# Shaping a nanobody against a HicA family toxin

The target is a HicA family addiction module toxin from candidate phyla bacteria.

Target sequence: MPRITPIHWRKLLKVLEMEGAIVVGQTGDHIELKKPGAIRRLVVPRYKNIPVFIIENNLKTAGISRQRYFELLRKV

Starting nanobody: QVQLVESGGGLVQAGGSLRLSCAASGYIDSIFLMGWFRQAPGKEREGVAAMIGGGTIFLYADSVKGRFTISRDKGKNTVYLQMDSLKPEDTATYYCAAFSGTKKGESKDHWGQGTQVTVSS

In silico complex, binder last:
């Protein structure tokens, strides 16, 4: 399985939306999403190279496996 | 121009605690994320903890959840990392980082020079 690497915030946003997350708020520095079944809101910072641990925290909260993440990433 | 200076590193026995400080100076408008990263010899740099939204949202790597706490001084440009229950695998150079954007939507990252944390058995 390939390593998770930094990606642009728009790609992470699309991955989360494809998995049922809905934007519920945004500011100039981040976007908040809600996904049914998630214990807390998801957070996407607005910059071109999202650090890996932020990607991993979003995937865990959203219940998205590494395998599913890479499947979705090919579609964005 | 943003300058970041880390302090508080050192040698500590396993199970001990350290508190890292990151003093930010210069123009810091439009910073989206401030956080701590670490790099052990022969390993890739990894994110440890971050705060977003001016200190309202906190994120942690799984390896440090429940042991490390990121915080900031109210009204000051200083960010802290409280490290409790330290393990030898936490041994690394710890870097403070600030991520900012421009009005054109481009991102810019700022890094300190790092402070060494060594955890002995």
């Amino acid at each position: 399985m390939p390593r998770i690497t930094p990606i642009h915030w728009r790609k992470l946003l699309k991955v989360l939306e494809m998995e049922g997350a809905i934007v519920v708020g945004q500011t100039g520095d981040h976007i908040e999403l809600k996904k049914p079944g998630a214990i807390r809101r998801l957070v996407v910072p607005r910059y071109k190279n999202i650090p890996v641990f932020i990607i991993e925290n979003n995937l865990k909260t959203a219940g998205i496996s590494r395998q599913r993440y890479f499947e979705l990433l090919r579609k964005v | 121009q943003v300058q970041l200076v880390e302090s508080g590193g050192g040698l500590v026995q396993a199970g001990g605690s350290l508190r890292l400080s990151c003093a930010a100076s210069g123009y810091i408008d439009s910073i989206f994320l401030m956080g701590w990263f670490r790099q052990a010899p022969g390993k890739e740099r990894e994110g440890v903890a971050a705060m977003i939204g001016g200190g309202t949202i906190f994120l942690y790597a799984d390896s440090v959840k429940g042991r490390f706490t990121i915080s900031r001084d109210k009204g000051k440009n200083t960010v802290y990392l409280q490290m409790d229950s330290l393990k030898p695998e936490d041994t690394a150079t710890y870097y403070c980082a600030a991520f900012s954007g421009t009005k054109k939507g481009e991102s810019k990252d700022h890094w300190g020079q790092g402070t060494q944390v060594t955890v002995s058995s």

Numbering runs sequentially along each chain, without an antibody scheme. All structures are modelled, and their effects on binding are predicted rather than measured.

The binder's F37, A50 and L59 cover a hydrophobic patch formed by target P51, F53 and I54. Its I52 and I57 rest on target H30 and V43, while its F32, F99 and S107 gather around target Y47. Binder E44 and D62 form salt bridges with target R3 and K60, respectively.

Each round makes one change to the running best, initially this design.

## The target's helix, strands and Y47

Problem 1. What does L59I do in the binder's CDR2?

Solution. It is predicted to improve binding greatly and joins the running best. Leucine touched only target I54, whereas isoleucine contacts F53, I54 and N57. Branching nearer the backbone probably suits this helix surface. Binder L33, A61 and D109 also gain contacts.

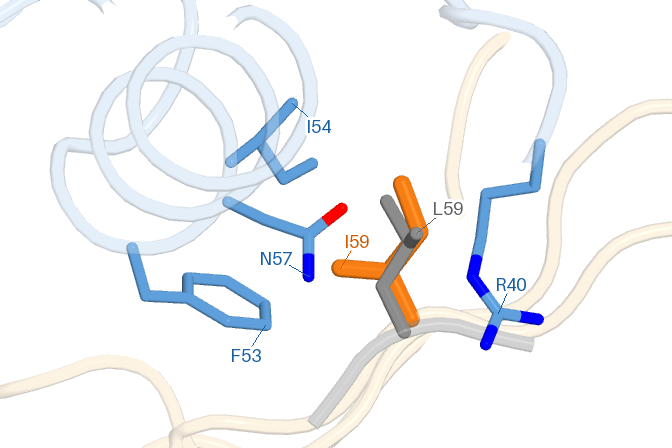
L59I beside target F53, I54 and N57, with the old side chain gray, the new one orange and target residues blue. Only one of the repeated predictions is pictured each time, with dashes for its possible hydrogen bonds; a bond that most other predictions lack is treated as absent in the text.

Problem 2. How does D109I, in CDR3, fare?

Solution. It comes out behind in the prediction. A hydrogen bond to target Y47 gives way to nonpolar contact, and the pose shifts, taking binder F32 off target R46 and Y47. The bond may help position the binder.

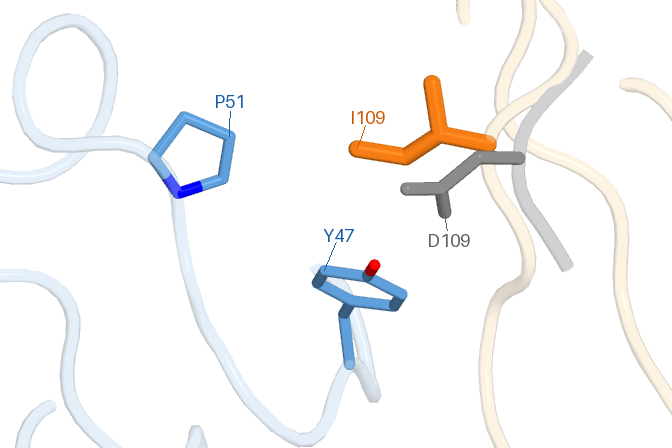
D109I near target Y47 and P51, with the old binder laid onto the new pose.

Problem 3. What follows from I52L in CDR2?

Solution. The variant is a poorer predicted binder. Isoleucine touched target H30, V43 and P45, but leucine keeps only V43. Shape seems to matter, since the two are equally large.

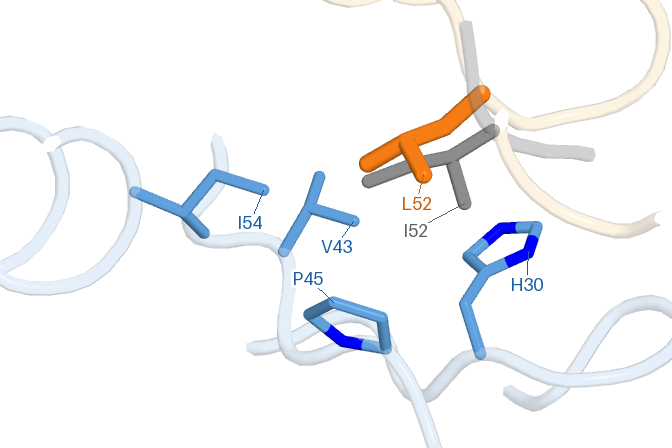
I52L with target H30, V43 and P45.

Problem 4. What about adding a hydroxyl in CDR3 with F99Y?

Solution. The calculation disfavors it. The ring keeps target Y47 but loses P51, and binder L33 and A61 lose contacts too. A polar tip may sit poorly by this hydrophobic patch.

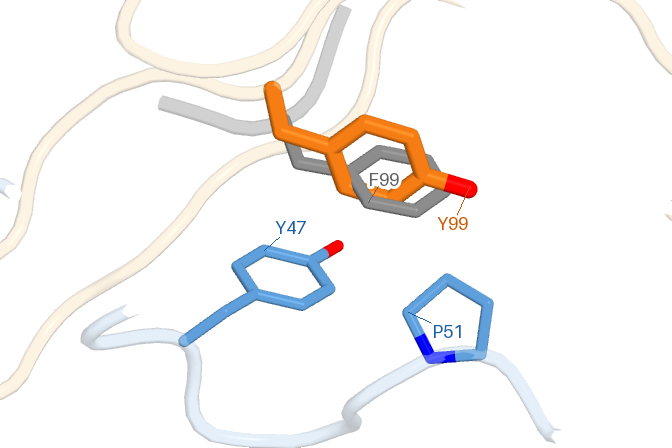
F99Y with target Y47 and P51.

Problem 5. And the same addition in CDR1, F32Y?

Solution. Predicted binding is about unchanged, and F32 stays. Both rings lie against target D29, R46 and Y47, so the hydroxyl appears merely tolerated.

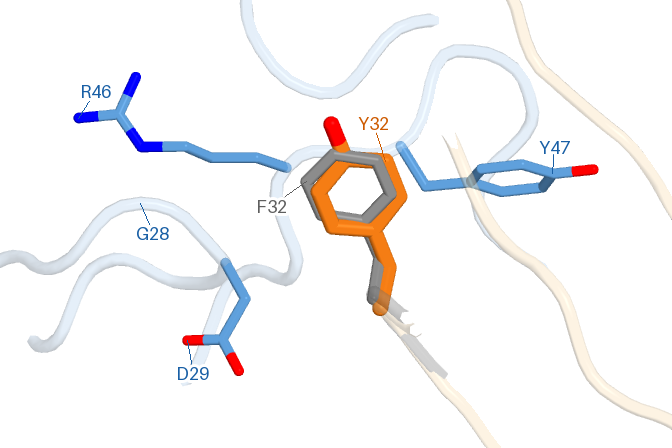
F32Y among target D29, R46 and Y47.

## The target's loops and the neighboring helix

Problem 6. How does G101R affect CDR3?

Solution. It comes out ahead in the prediction and is kept. Glycine had no lasting contact, while arginine lies along target R46 and hydrogen-bonds to the backbone of G28 and R46. These gains apparently outweigh contacts lost by binder L33 and I52.

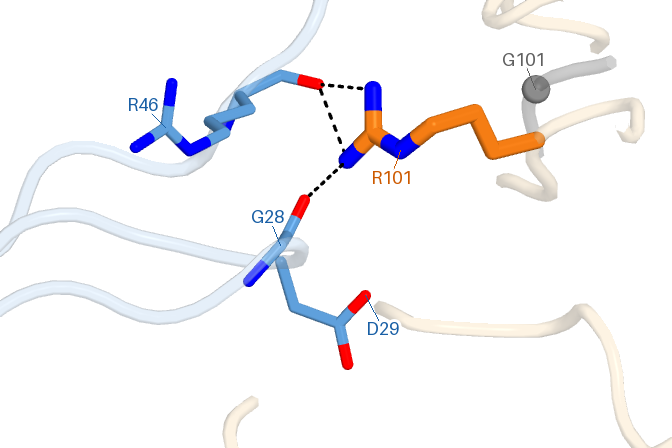
G101R with target G28, D29 and R46.

Problem 7. What happens with R101Q at that position?

Solution. The calculation strongly disfavors it. Both backbone bonds vanish, and the shorter, neutral glutamine only grazes target R46, Y47 and K48. Contacts regained elsewhere evidently do not compensate.

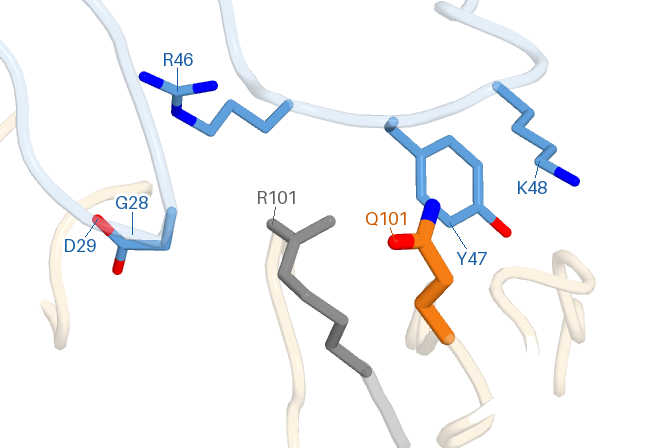
R101Q near target G28, R46, Y47 and K48.

Problem 8. Back in CDR2, what does I59P do?

Solution. It is predicted to impair binding severely. Isoleucine covered target F53, I54 and N57, but with proline the model cannot place the binder reliably. Proline lacks a backbone NH and may distort the binder's strand.

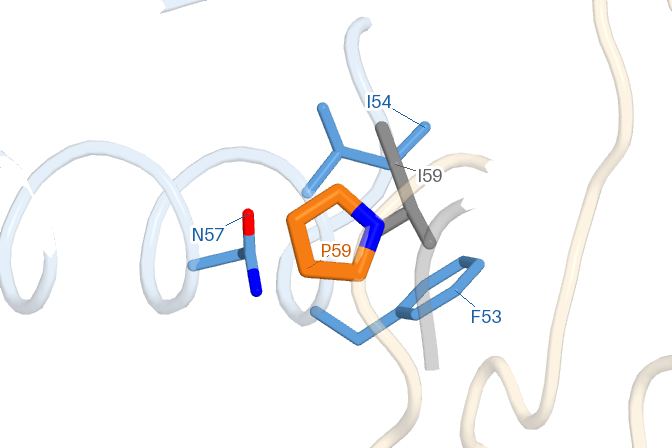
I59P laid onto the earlier design's pose, beside target F53, I54 and N57.

Problem 9. How does a larger ring, F32W, fare in CDR1?

Solution. It falls far behind in the prediction. Tryptophan keeps target Y47 but trades D29 and R46 for P45, and binder R101 no longer lies along target R46. The double ring may be too bulky.

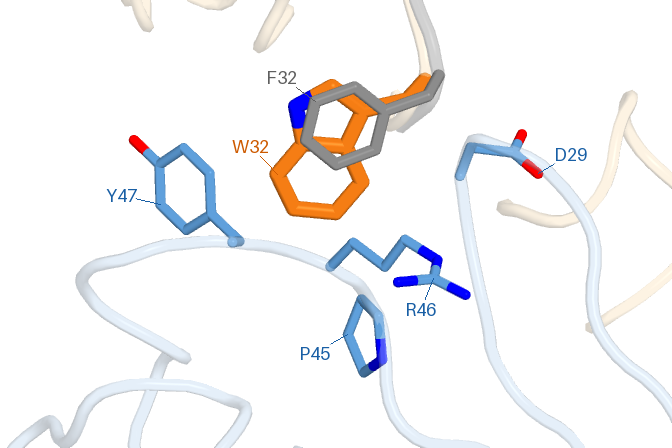
F32W with target D29, P45, R46 and Y47.

Problem 10. What about a positive charge there, F32K?

Solution. This makes a poorer predicted binder. Lysine forms a salt bridge with target D29 but gives up R46 and Y47, while binder R101 loses its hold on target R46. One charge pair seems worth less than the ring's broad contact.

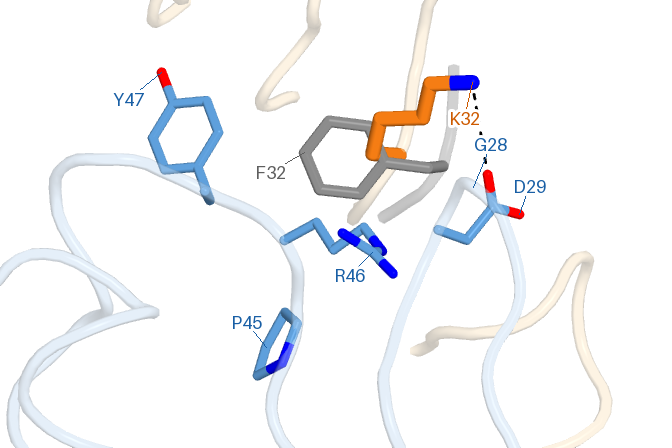
F32K with target D29, R46 and Y47.

Problem 11. What comes of R101N in CDR3?

Solution. It is predicted to impair binding greatly. Asparagine retains the bond to target R46's backbone, but loses the bond to G28 and the packing against R46. Together with glutamine, it suggests that this site needs arginine's reach, and perhaps its charge.

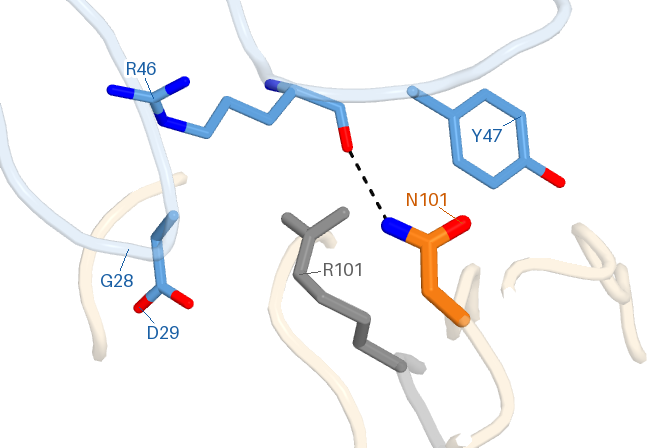
R101N with target G28, D29 and R46.

## Around the target's Y47, P51 and H30

Problem 12. What does L33W do in CDR1?

Solution. The calculation favors it, and it enters the running best. Leucine touched only target P45, whereas tryptophan spans Y47, P51 and I54, plausibly filling the space between loop and helix. Binder D109 hydrogen-bonds to target Y47, though binder F99 and R101 lose some packing.

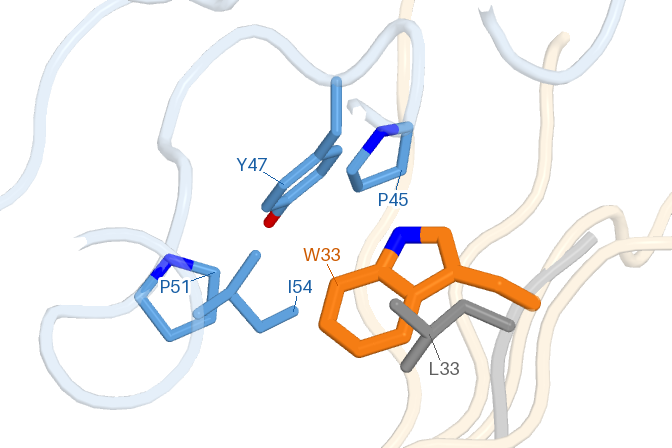
L33W among target P45, Y47, P51 and I54.

Problem 13. With W33 present, how does D109I fare?

Solution. It lands far behind in the prediction. The hydrogen bond to target Y47 disappears, and isoleucine hardly reaches that residue. Both rounds at this position point to a need for a polar partner.

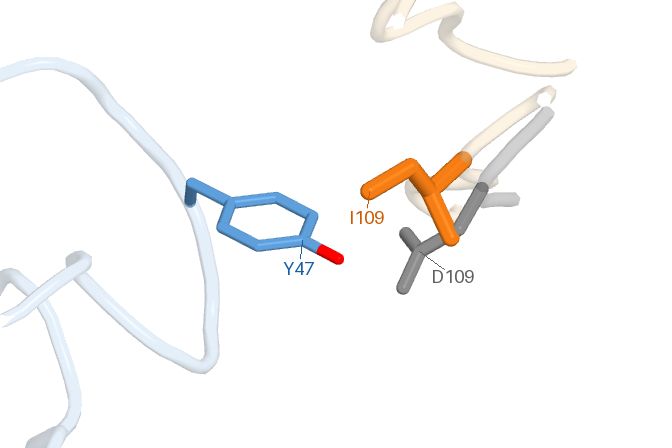
D109I beside target Y47.

Problem 14. What is the effect of S100V in CDR3?

Solution. The variant is a far poorer predicted binder, with no dependable pose. Serine made no consistent target contact, so contacts do not explain this. Valine might disturb the loop's shape.

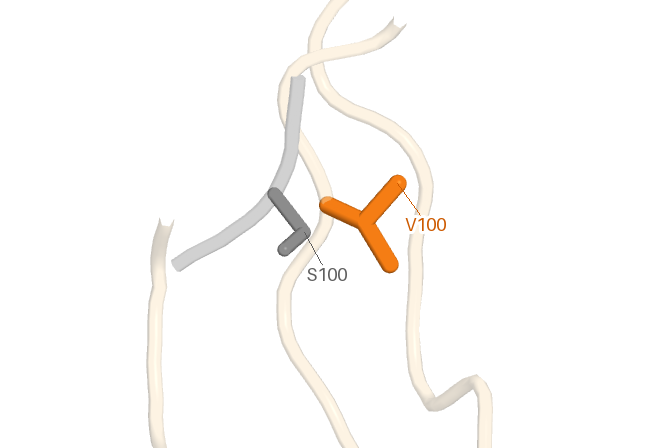
S100V, with no target residue close enough to draw.

Problem 15. How does F32W behave next to W33?

Solution. It is disfavored by the calculation. This time tryptophan keeps target D29 and R46 but exchanges Y47 for G28, and binder R101 loses its bond to target G28. Again, the larger ring seems to unsettle the arginine.

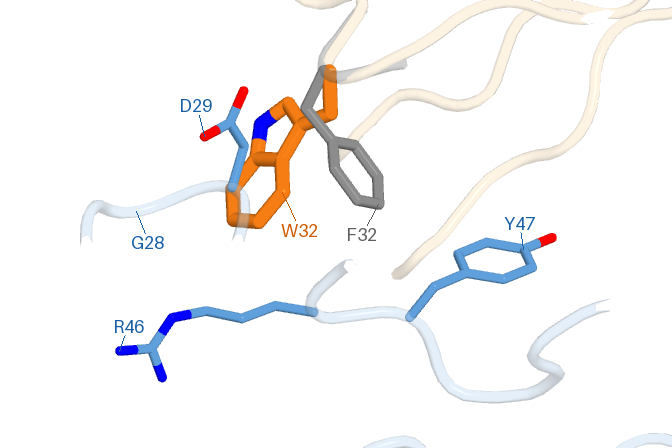
F32W with target G28, D29, R46 and Y47.

Problem 16. What does a longer side chain, A50M, do in CDR2?

Solution. It is predicted to impair binding. Alanine touched target F53, while methionine contacts P51 and I54. Binder W33 loses target P51, and binder F32 loses target R46 and Y47, which suggests crowding.

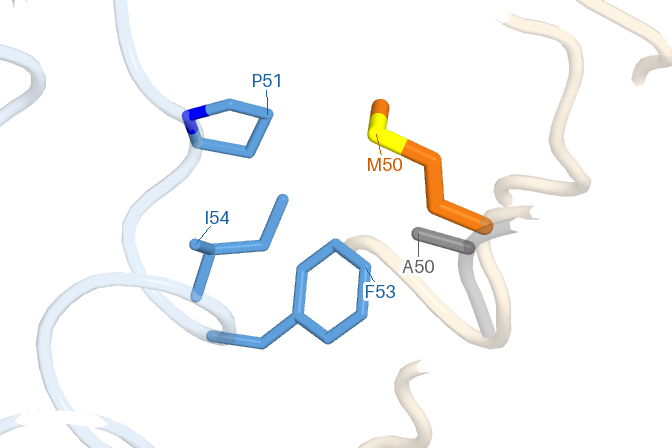
A50M with target P51, F53 and I54.

Problem 17. What follows from F99M in CDR3?

Solution. The calculation puts it far behind. Both residues touch target Y47, so the contacts leave this unexplained. A rigid, nonpolar ring may support the site better than a flexible chain.

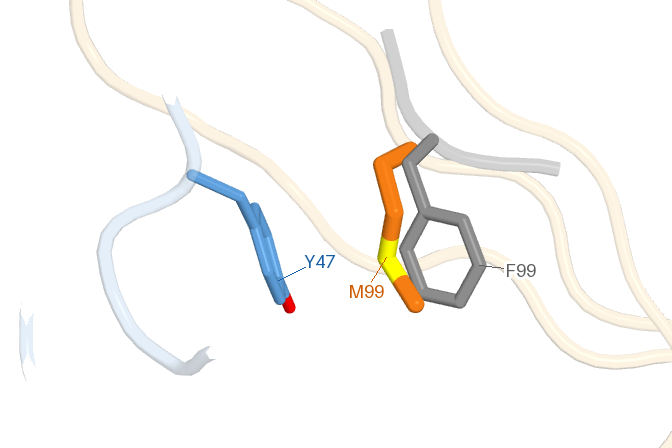
F99M beside target Y47.

Problem 18. How does G53Y fare in CDR2?

Solution. It is strongly disfavored by the calculation. Glycine only brushed target H30, and tyrosine finds no stable contact. Contacts say little here, but the loop may need glycine's flexibility.

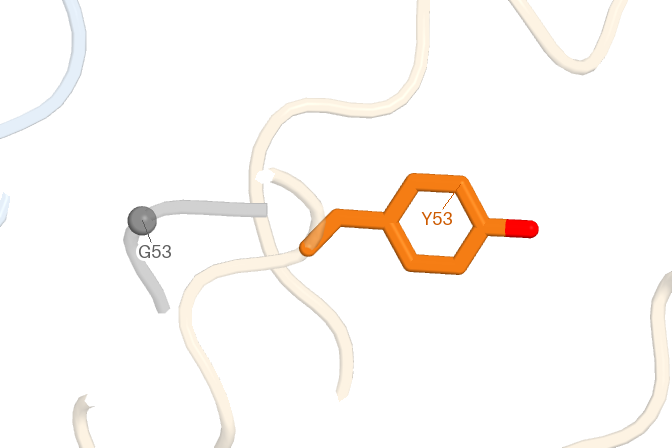
G53Y with the old binder laid onto the new pose and no target residue close enough to draw.

## What the target wants

The best design carries L59I, G101R and L33W. It is a far better predicted binder than the start, with moderate confidence in its modelled interface.

Final nanobody: QVQLVESGGGLVQAGGSLRLSCAASGYIDSIFWMGWFRQAPGKEREGVAAMIGGGTIFIYADSVKGRFTISRDKGKNTVYLQMDSLKPEDTATYYCAAFSRTKKGESKDHWGQGTQVTVSS

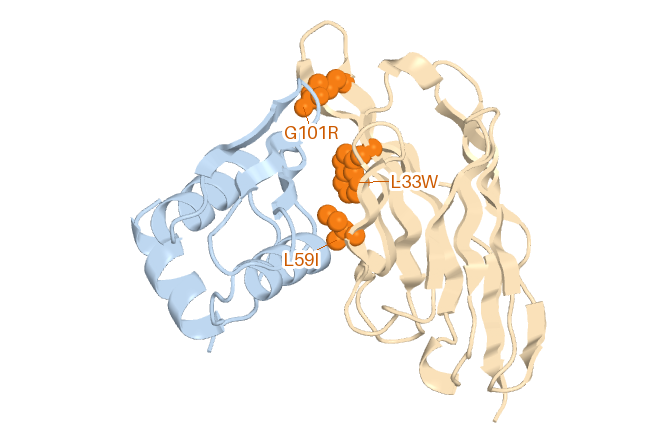
The final complex, with the target pale blue, the binder pale orange and side chains that differ from the start as orange spheres.

On the target's hydrophobic patch, the predictions favor isoleucine at binder position 59, tryptophan at 33 and a small alanine at 50. Against target H30, V43 and P45, they prefer isoleucine at binder position 52.

Around target Y47, they favor a single aromatic ring at binder position 32, phenylalanine at 99 and a hydrogen-bonding aspartate at 109. Binder position 101 is best served by arginine, which in the final model bonds to the backbone of target G28 and R46 and forms a salt bridge with target D29. Binder F37, I57, E44 and D62 keep their starting contacts, but no round tests them.

In the binder, the predictions argue against extra bulk at 50, tryptophan or lysine at 32, proline at 59, shorter amides at 101 and isoleucine at 109. They also favor keeping G53 and S100, even though these scarcely meet the target.